Editing an antibody against a Rab-GAP TBC domain-containing protein

The target was a Rab-GAP TBC domain-containing protein, with this sequence: MLGLRSDQEVLGELVRTKAPAVGQLMDQYPGIWTLVVSRWFICLYIDILPIETVLRIWDCLFYEGSKVLFRVALTLIVHHQSEILRARSLPDVCECFKQITQGAFTLDCHTFMQKIFSEPGSLSRTTIEKLREKYRKQVEEESHQP

The starting binder was this antibody Fv: VH: QVQLQQSGPELVRPGASVKMSCKASGYTFTYYYIHWVKQRPGQALEWIGMILPLNDKPTLNQKFRGKATLNVDKSSNTAYMQLSSLTSEDSAVYYCARETLYDAYWGQGTTLTVSS VL: DIQMTQSPASLSASVGETVTITCRASENIDGDLTWYQQKQGKSPQLLVYNANSLAEGVPSRFSGSGSGTQFSLKINSLQPEDFGGYFCQHYLHLRVTFGGGTKLEVK

A model of the two together, with the target as the first chain:
Amino acid sequence: MLGLRSDQEVLGELVRTKAPAVGQLMDQYPGIWTLVVSRWFICLYIDILPIETVLRIWDCLFYEGSKVLFRVALTLIVHHQSEILRARSLPDVCECFKQITQGAFTLDCHTFMQKIFSEPGSLSRTTIEKLREKYRKQVEEESHQP
Amino acid sequence: QVQLQQSGPELVRPGASVKMSCKASGYTFTYYYIHWVKQRPGQALEWIGMILPLNDKPTLNQKFRGKATLNVDKSSNTAYMQLSSLTSEDSAVYYCARETLYDAYWGQGTTLTVSS
Amino acid sequence: DIQMTQSPASLSASVGETVTITCRASENIDGDLTWYQQKQGKSPQLLVYNANSLAEGVPSRFSGSGSGTQFSLKINSLQPEDFGGYFCQHYLHLRVTFGGGTKLEVK
Repeated sequence: MLGLRSDQEVLGELVRTKAPAVGQLMDQYPGIWTLVVSRWFICLYIDILPIETVLRIWDCLFYEGSKVLFRVALTLIVHHQSEILRARSLPDVCECFKQITQGAFTLDCHTFMQKIFSEPGSLSRTTIEKLREKYRKQVEEESHQP
Repeated sequence: QVQLQQSGPELVRPGASVKMSCKASGYTFTYYYIHWVKQRPGQALEWIGMILPLNDKPTLNQKFRGKATLNVDKSSNTAYMQLSSLTSEDSAVYYCARETLYDAYWGQGTTLTVSS
Repeated sequence: DIQMTQSPASLSASVGETVTITCRASENIDGDLTWYQQKQGKSPQLLVYNANSLAEGVPSRFSGSGSGTQFSLKINSLQPEDFGGYFCQHYLHLRVTFGGGTKLEVK
């Protein structure tokens, strides 16, 4: 698997581009992306999203690779921007990120799968790989400091 | 139980500064913004700003830049607001508050009187 | 910046009456509106969040409604303890805005 901690920070950078207001909010909380989305990437959305939706994501993951994980995350975040932006505390952010994975938007797996390829817009493998390398180096530097 | 206990009333002269406090208990102090709000007698609430103890970064209403300074002491779970260059327009009740999406807790208020 | 315009500024009513207080936002805020009650000499108390959800312990005679730019707080069958101040509030993007307030007085 690609560097999991790096991918959580890669998501943060993609959010700063795709949903700048959410990026600004999340930047108030050090380490927030690891806190709220680590299980999304570790569990490949198992027990995070409805089971039929998870199975559809896994079909795409098997065929198209890990870029699908970012499409799912960005779609959840972009679609729920107004709800996320109402957060007034760290627990509000955490609760919001739990709730956006559950509900009508994710239960209709056909419609949801269509949206993960449209709502995030352009998402190139080259961009992801550049960001992965950037944050992989940053994570390594933090690990080597005494 | 969440509580915000504010410092007592202040009587000061024009041109002086004052520092008031808001001591929090019953919750994890660093996870929540502390808001500061001004209310002159018979008037609306006015948002001064807020500070998140976790990052020690204040956000001020532009109207209060240069007037209010927000700080926290994480070891004592206490938020502070300093008001400078006081005038009679600064005479008001000042509240601290902790808000979430679903609840809100307010201090009892600190009355500031600025008189010659 | 978003402006919150509250009306009326003052309202006289009798116990048992039903009253409505309104709050208008200068632009669409969806459902991001909070109502507070403030009795004289006291700090504000939360009544309604997300435009229409009652806070814990708030009597069912209170109700909030509205979305977009127009919001209302309705108090059915006023009780003696309901007289005082009422404020709307909007929070978004690390910014707080209050309405001008409504003073509800006994007739």

Residues are numbered sequentially along each chain, not by an antibody scheme. All structures and binding effects here were predicted by a model, and experiments might disagree.

The site spanned two stretches of the target's helices and loops. One ran from Ala21 to Pro30 and included Gln28 and Tyr29. The other ran from Ser82 to Asp92 and displayed Arg86 and Arg88. Antibody residues are marked heavy-chain or light-chain, and the rest belong to the target. Each design was built on and compared with the best so far, called the reference, initially the starting antibody.

The first design changed heavy-chain tyrosine 31 to glycine and tyrosine 33 to leucine. The former had rested against Leu90 and Pro91, with a backbone hydrogen bond to Leu90, and the latter had hydrogen-bonded to Gln28. Predicted affinity decreased sharply, and both edits were dropped. The model could not place the antibody reliably, so the loss of two aromatic surfaces was only a plausible explanation.

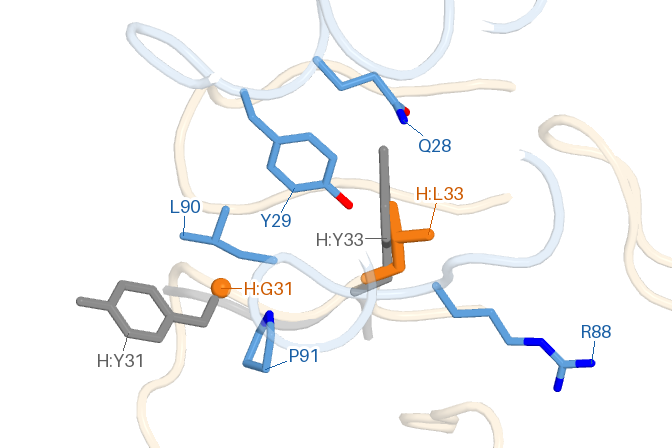
Heavy-chain tyrosine 31 to glycine and tyrosine 33 to leucine, with old side chains gray, new ones orange, and target residues including Gln28, Leu90 and Pro91 blue. In every panel, a dashed line is a polar contact in that particular model; a bond that most other predictions lack is treated as absent in the text.

The second design changed heavy-chain leucine 101 to arginine and light-chain aspartate 32 to glutamate. The leucine had touched Arg86 and Asp92, while the aspartate had formed a salt bridge with Arg86. Computed binding stayed about level, and the reference stood. The new arginine paired with Glu83 but lay near the like charge of Arg86, and the glutamate bridged to Arg88 in place of Arg86. Gains and costs may have cancelled.

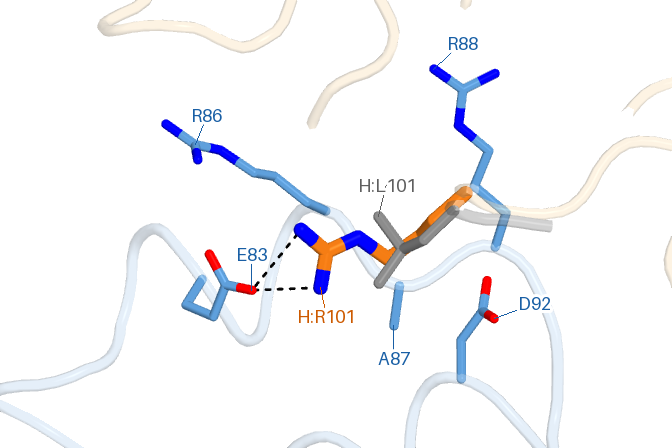
Heavy-chain leucine 101 to arginine, beside Glu83, Arg86 and Asp92.

Next came light-chain tyrosine 91 to leucine and leucine 94 to glutamate, replacing residues that had leaned on Arg88 and Gln28, respectively. This design was less likely to bind, by the model, and was set aside. The new leucine still met Arg88, but the glutamate only grazed Gln24 and Gln28, and heavy-chain Tyr33 lost its hydrogen bond to Gln28. Looser contact around that glutamine probably contributed.

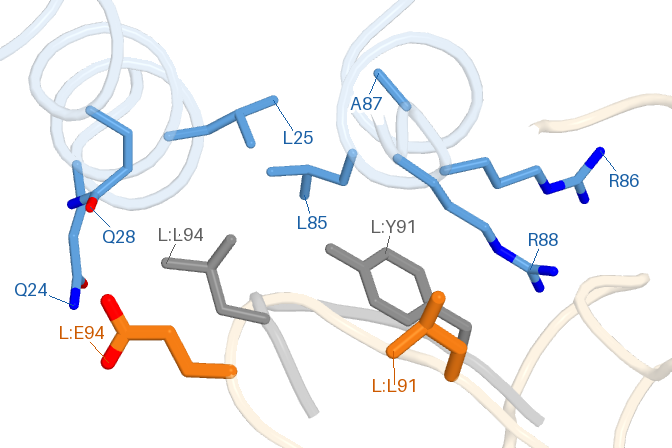
Light-chain tyrosine 91 to leucine and leucine 94 to glutamate, with Gln24, Gln28 and Arg88.

The fourth design combined heavy-chain tyrosine 33 to phenylalanine, heavy-chain leucine 101 to isoleucine and light-chain leucine 92 to phenylalanine. In order, the old residues had hydrogen-bonded to Gln28, touched Arg86 and Asp92, and rested on Leu85. Predicted affinity increased, and this became the reference. Heavy-chain Phe33 lay against Gln28, heavy-chain Ile101 kept a backbone hydrogen bond to Asp92, and light-chain Phe92 covered Ser82 as well as Leu85. Light-chain Tyr91 also gained a hydrogen bond to the Ala87 backbone. A closer fit seemed likely, though no single edit could take the credit.

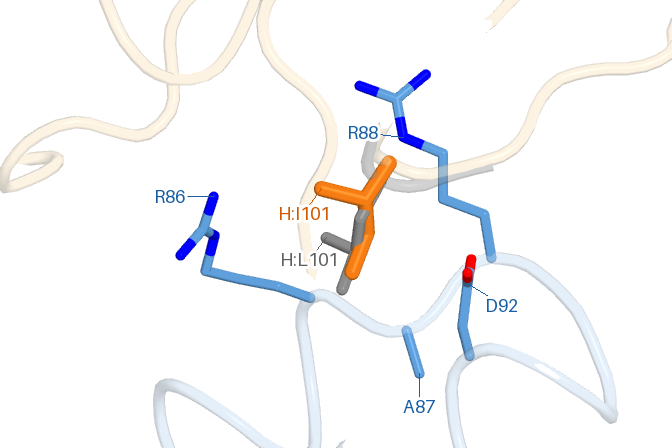
Heavy-chain leucine 101 to isoleucine, near Arg86, Arg88 and Asp92.

The fifth design changed heavy-chain phenylalanine 33 to histidine, heavy-chain leucine 52 to phenylalanine and light-chain leucine 94 to phenylalanine. All three had contacted Gln28, and heavy-chain Leu52 had also met Tyr29. Computed binding went down steeply, so the reference held. Both new phenylalanines reached the target, but the histidine made scant contact, and heavy-chain Asn55 lost a hydrogen bond to Gln28. Two bulkier residues and a more polar ring may have upset the fit there.

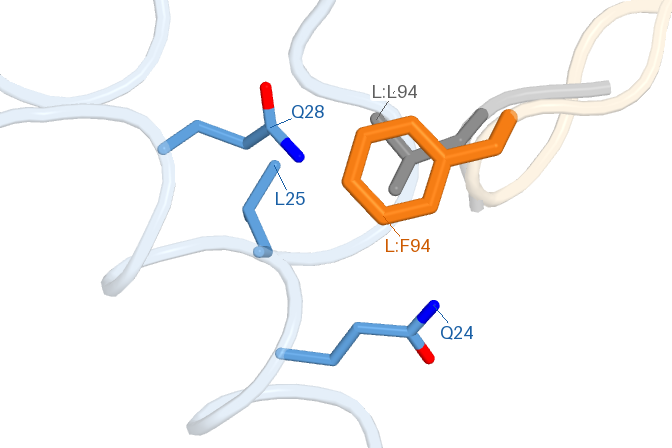
Light-chain leucine 94 to phenylalanine, with Gln24, Leu25 and Gln28.

The sixth design took heavy-chain leucine 52 to methionine and asparagine 55 to serine. The leucine had sat against Gln28 and Tyr29, and the asparagine had hydrogen-bonded to both the backbone and side chain of Gln28. The result was expected to be a stronger binder and became the reference. Methionine kept both contacts, while serine retained the bond to the backbone and nestled against Gln28 and Pro30. Light-chain His93 gained a hydrogen bond to the Ala21 backbone. A flexible side chain beside a small one perhaps let the loop settle better.

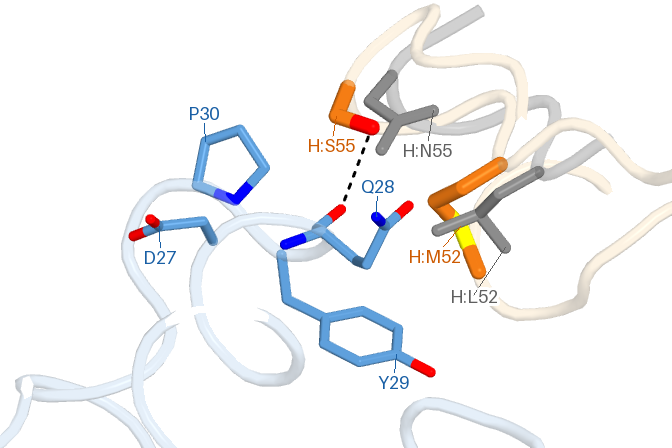
Heavy-chain asparagine 55 to serine and leucine 52 to methionine, beside Gln28, Tyr29 and Pro30.

Then came heavy-chain phenylalanine 33 to glutamate and light-chain phenylalanine 92 to isoleucine. The first ring had contacted Gln28 and Arg88, and the second Ser82, Leu85 and Arg86. The design was much less likely to bind, by the model, and was discarded. Glutamate made a salt bridge with Arg88 but left Gln28, isoleucine reached only Leu85, and light-chain Asp30 lost its salt bridge with Arg86. The new charge pair apparently could not repay those losses.

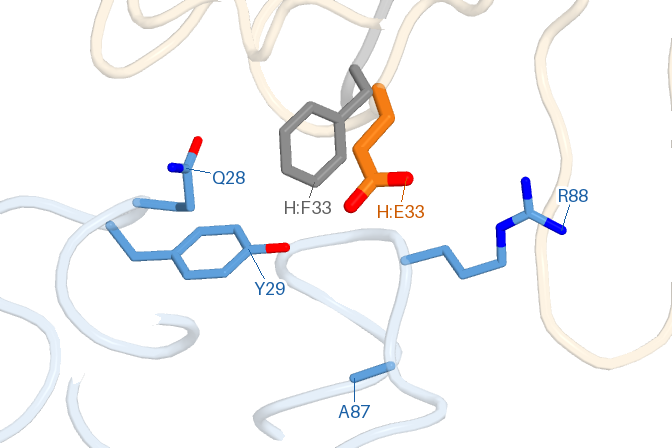
Heavy-chain phenylalanine 33 to glutamate, with Gln28 and Arg88.

The eighth design changed heavy-chain tyrosine 32 to asparagine and light-chain tyrosine 91 to phenylalanine. The former had covered Ser89 and Pro91, while the latter had lain along Arg88 and hydrogen-bonded to the Ala87 backbone. Predicted affinity decreased greatly, and neither edit was kept. Asparagine merely brushed Ser89, and phenylalanine touched Arg86 and Arg88 without the bond to Ala87. Either loss could have mattered.

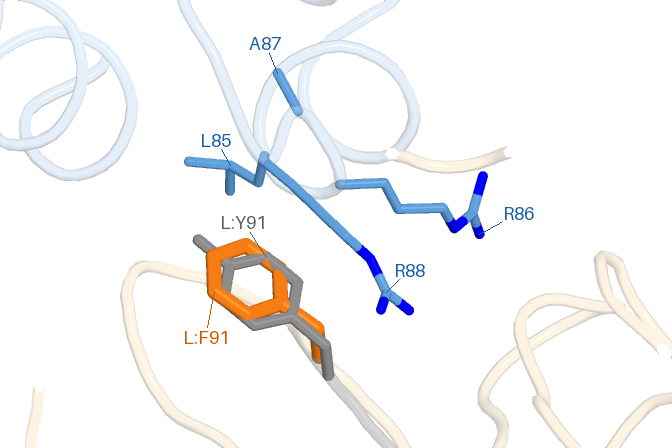
Light-chain tyrosine 91 to phenylalanine, near Arg86, Ala87 and Arg88.

The ninth design changed heavy-chain glutamate 99 to phenylalanine and threonine 100 to glycine. The glutamate had formed a salt bridge with Arg88, and the threonine had lightly touched Arg88, Ser89 and Asp92. Computed binding went up, making this the reference. The phenylalanine hardly met Arg88, but the backbones of heavy-chain Gly100 and light-chain Tyr91 now hydrogen-bonded to it. Light-chain Gln89 lost its bond to Arg88, and light-chain Tyr91 its bond to Ala87. Glycine may have made room for the arginine to reach backbone partners, which can satisfy it without burying an acid, although the two edits were never separated.

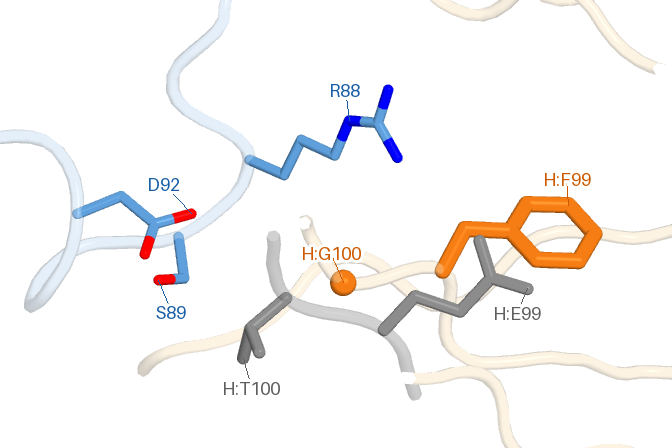
Heavy-chain threonine 100 to glycine and glutamate 99 to phenylalanine, with Arg88, Ser89 and Asp92.

The tenth design took heavy-chain glycine 100 to leucine and light-chain aspartate 32 to isoleucine. These had supplied a backbone hydrogen bond to Arg88 and a salt bridge with Arg86, respectively. It was expected to be a far weaker binder, and the reference remained. No trustworthy bound arrangement emerged, so crowding Arg88 and depriving Arg86 of a countercharge were only possible causes.

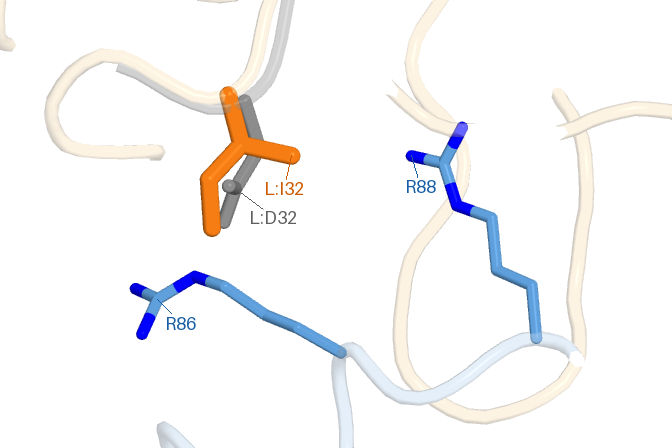
Light-chain aspartate 32 to isoleucine, laid onto the earlier design's pose beside Arg86 and Arg88.

The next design paired heavy-chain leucine 54 to methionine with light-chain aspartate 32 to glutamate. The leucine had rested on Tyr29 and Pro30, and the aspartate had paired with Arg86. Predicted affinity was essentially unchanged, and the edits were not adopted. Methionine additionally reached Leu90 and glutamate bridged both arginines, but light-chain Asp30 lost its bridge to Arg86 and light-chain His93 its hydrogen bond to Gln24. Contacts seemed to have been traded evenly.

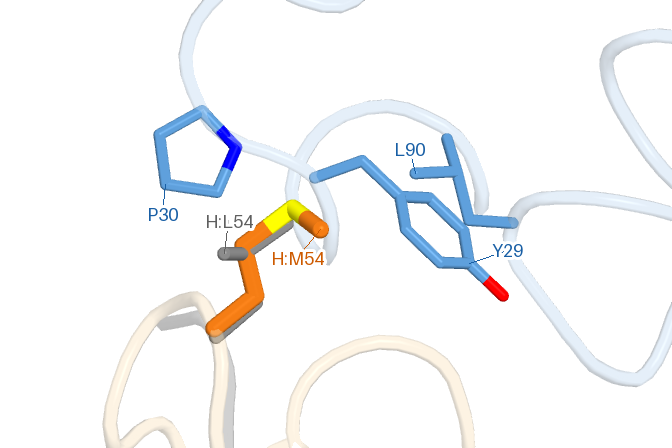
Heavy-chain leucine 54 to methionine, with Tyr29, Pro30 and Leu90.

The twelfth design changed heavy-chain tyrosine 32 to valine and methionine 52 to threonine. The tyrosine had lain over Ser89 and Pro91, and the methionine against Tyr29. Computed binding went down, leaving the reference in place. Valine only skimmed Arg88 and Ser89, and threonine met Gln28 instead of Tyr29. These branched side chains were probably too short to reach the old surfaces fully.

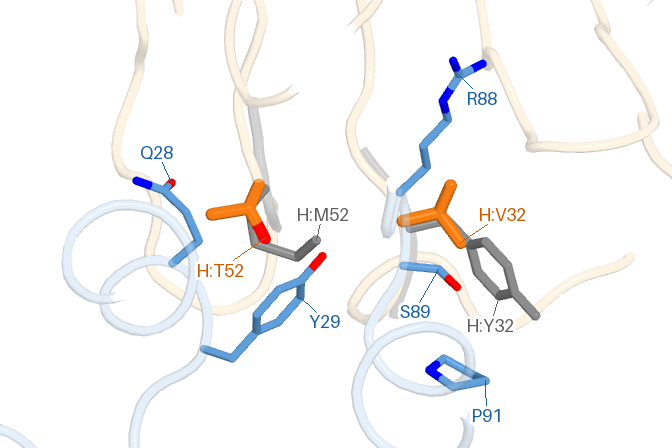
Heavy-chain methionine 52 to threonine and tyrosine 32 to valine, near Gln28, Tyr29, Ser89 and Pro91.

The thirteenth design changed light-chain tyrosine 91 to tryptophan and histidine 93 to phenylalanine. The tyrosine had held Arg88, while the histidine had touched Ala21 and Leu85 and hydrogen-bonded to Gln24. It was about as likely to bind, by the model, and the reference stayed. Tryptophan preserved the Arg88 contacts. Phenylalanine added Leu25 but lacked the bond to Gln24, and light-chain Leu94 lost contact with Leu25 and Gln28. The new rings appeared to do comparable work overall.

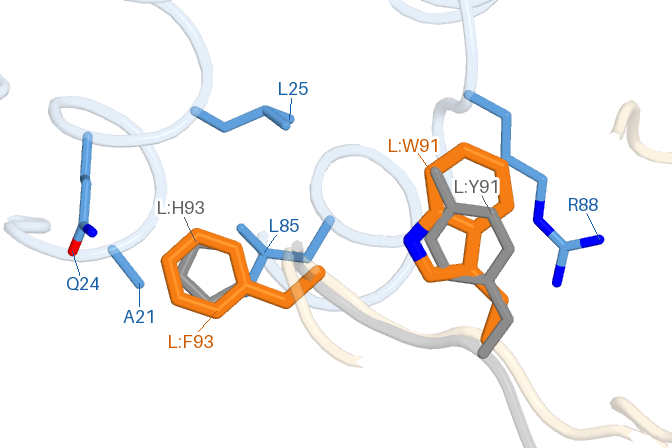
Light-chain histidine 93 to phenylalanine and tyrosine 91 to tryptophan, with Ala21, Gln24, Leu85 and Arg88.

Then came heavy-chain tyrosine 32 to tryptophan and light-chain leucine 94 to valine. The tyrosine had contacted Ser89 and Pro91, and the leucine Gln24, Leu25 and Gln28. Computed binding held roughly steady, and neither edit went forward. Tryptophan kept only Ser89, and valine only Gln24. The contacts did not explain why this was tolerated.

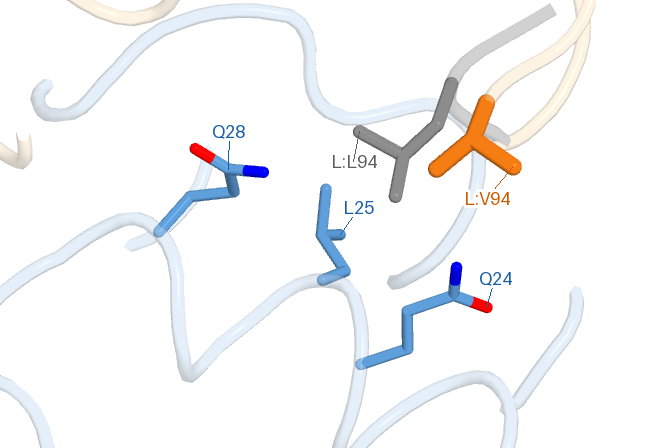
Light-chain leucine 94 to valine, beside Gln24, Leu25 and Gln28.

The fifteenth design changed heavy-chain tyrosine 31 to alanine, tyrosine 32 to arginine and glycine 100 to threonine. Together the tyrosines had covered Ser89, Leu90 and Pro91, and the glycine backbone had bonded to Arg88. Predicted affinity decreased sharply, and the edits were rejected. The model gave no dependable placement, but removing two rings and adding positive charge near the target's arginines could both have hurt.

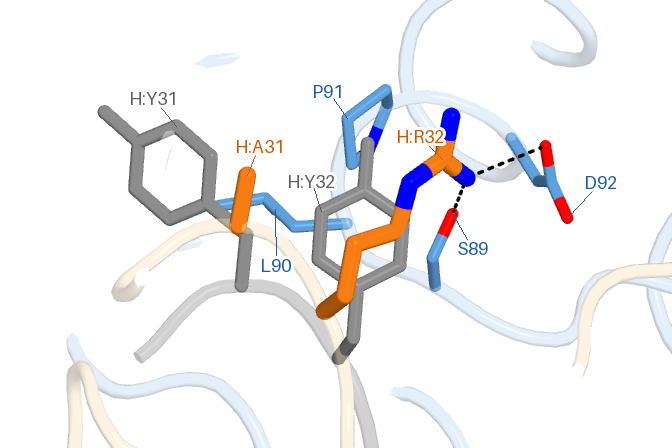
Heavy-chain tyrosine 31 to alanine and tyrosine 32 to arginine, with Ser89, Leu90, Pro91 and Asp92.

The best overall was the ninth design, with this sequence: VH: QVQLQQSGPELVRPGASVKMSCKASGYTFTYYFIHWVKQRPGQALEWIGMIMPLSDKPTLNQKFRGKATLNVDKSSNTAYMQLSSLTSEDSAVYYCARFGIYDAYWGQGTTLTVSS VL: DIQMTQSPASLSASVGETVTITCRASENIDGDLTWYQQKQGKSPQLLVYNANSLAEGVPSRFSGSGSGTQFSLKINSLQPEDFGGYFCQHYFHLRVTFGGGTKLEVK

It carried heavy-chain Phe33, Met52, Ser55, Phe99, Gly100 and Ile101, together with light-chain Phe92. Its interface was modelled with confidence, and it was expected to be a far stronger binder than the starting antibody.

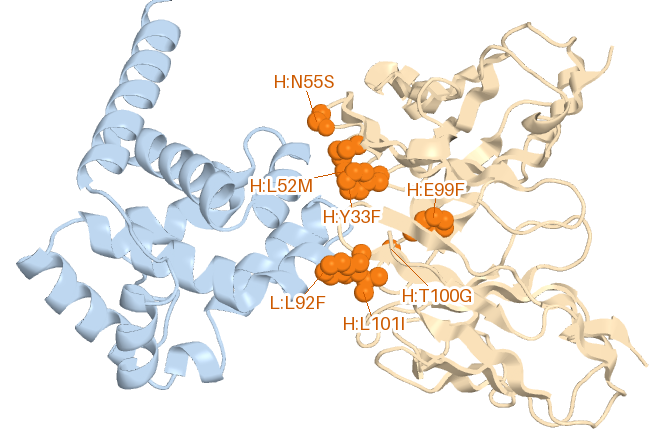
The whole final complex, with the target pale blue, the binder pale orange and side chains that differ from the start as orange spheres.

Taken together, the predictions favored different partners for the target's two arginines. Arg86 was met by acids at light-chain 30 and 32. Arg88 was held by backbone hydrogen bonds from heavy-chain Gly100 and an aromatic residue at light-chain 91, with heavy-chain Phe33 and Ile101 alongside. The model also preferred rings at heavy-chain 31 and 32 over Ser89 to Pro91, and at light-chain 92 and 93 around Leu85. Near Gln24 to Pro30, it favored nonpolar, nonaromatic side chains at heavy-chain 52 and 54 and light-chain 94, with a small hydrogen-bonding residue at heavy-chain 55.

Because edits came in groups, these preferences remained inferences. The predictions argued against replacing the interface rings with small or charged residues, enlarging heavy-chain Gly100, removing the acid at light-chain 32, or crowding Gln28. An added salt bridge was no assurance of higher predicted affinity, and the model's preferred design relied largely on close packing and backbone hydrogen bonds.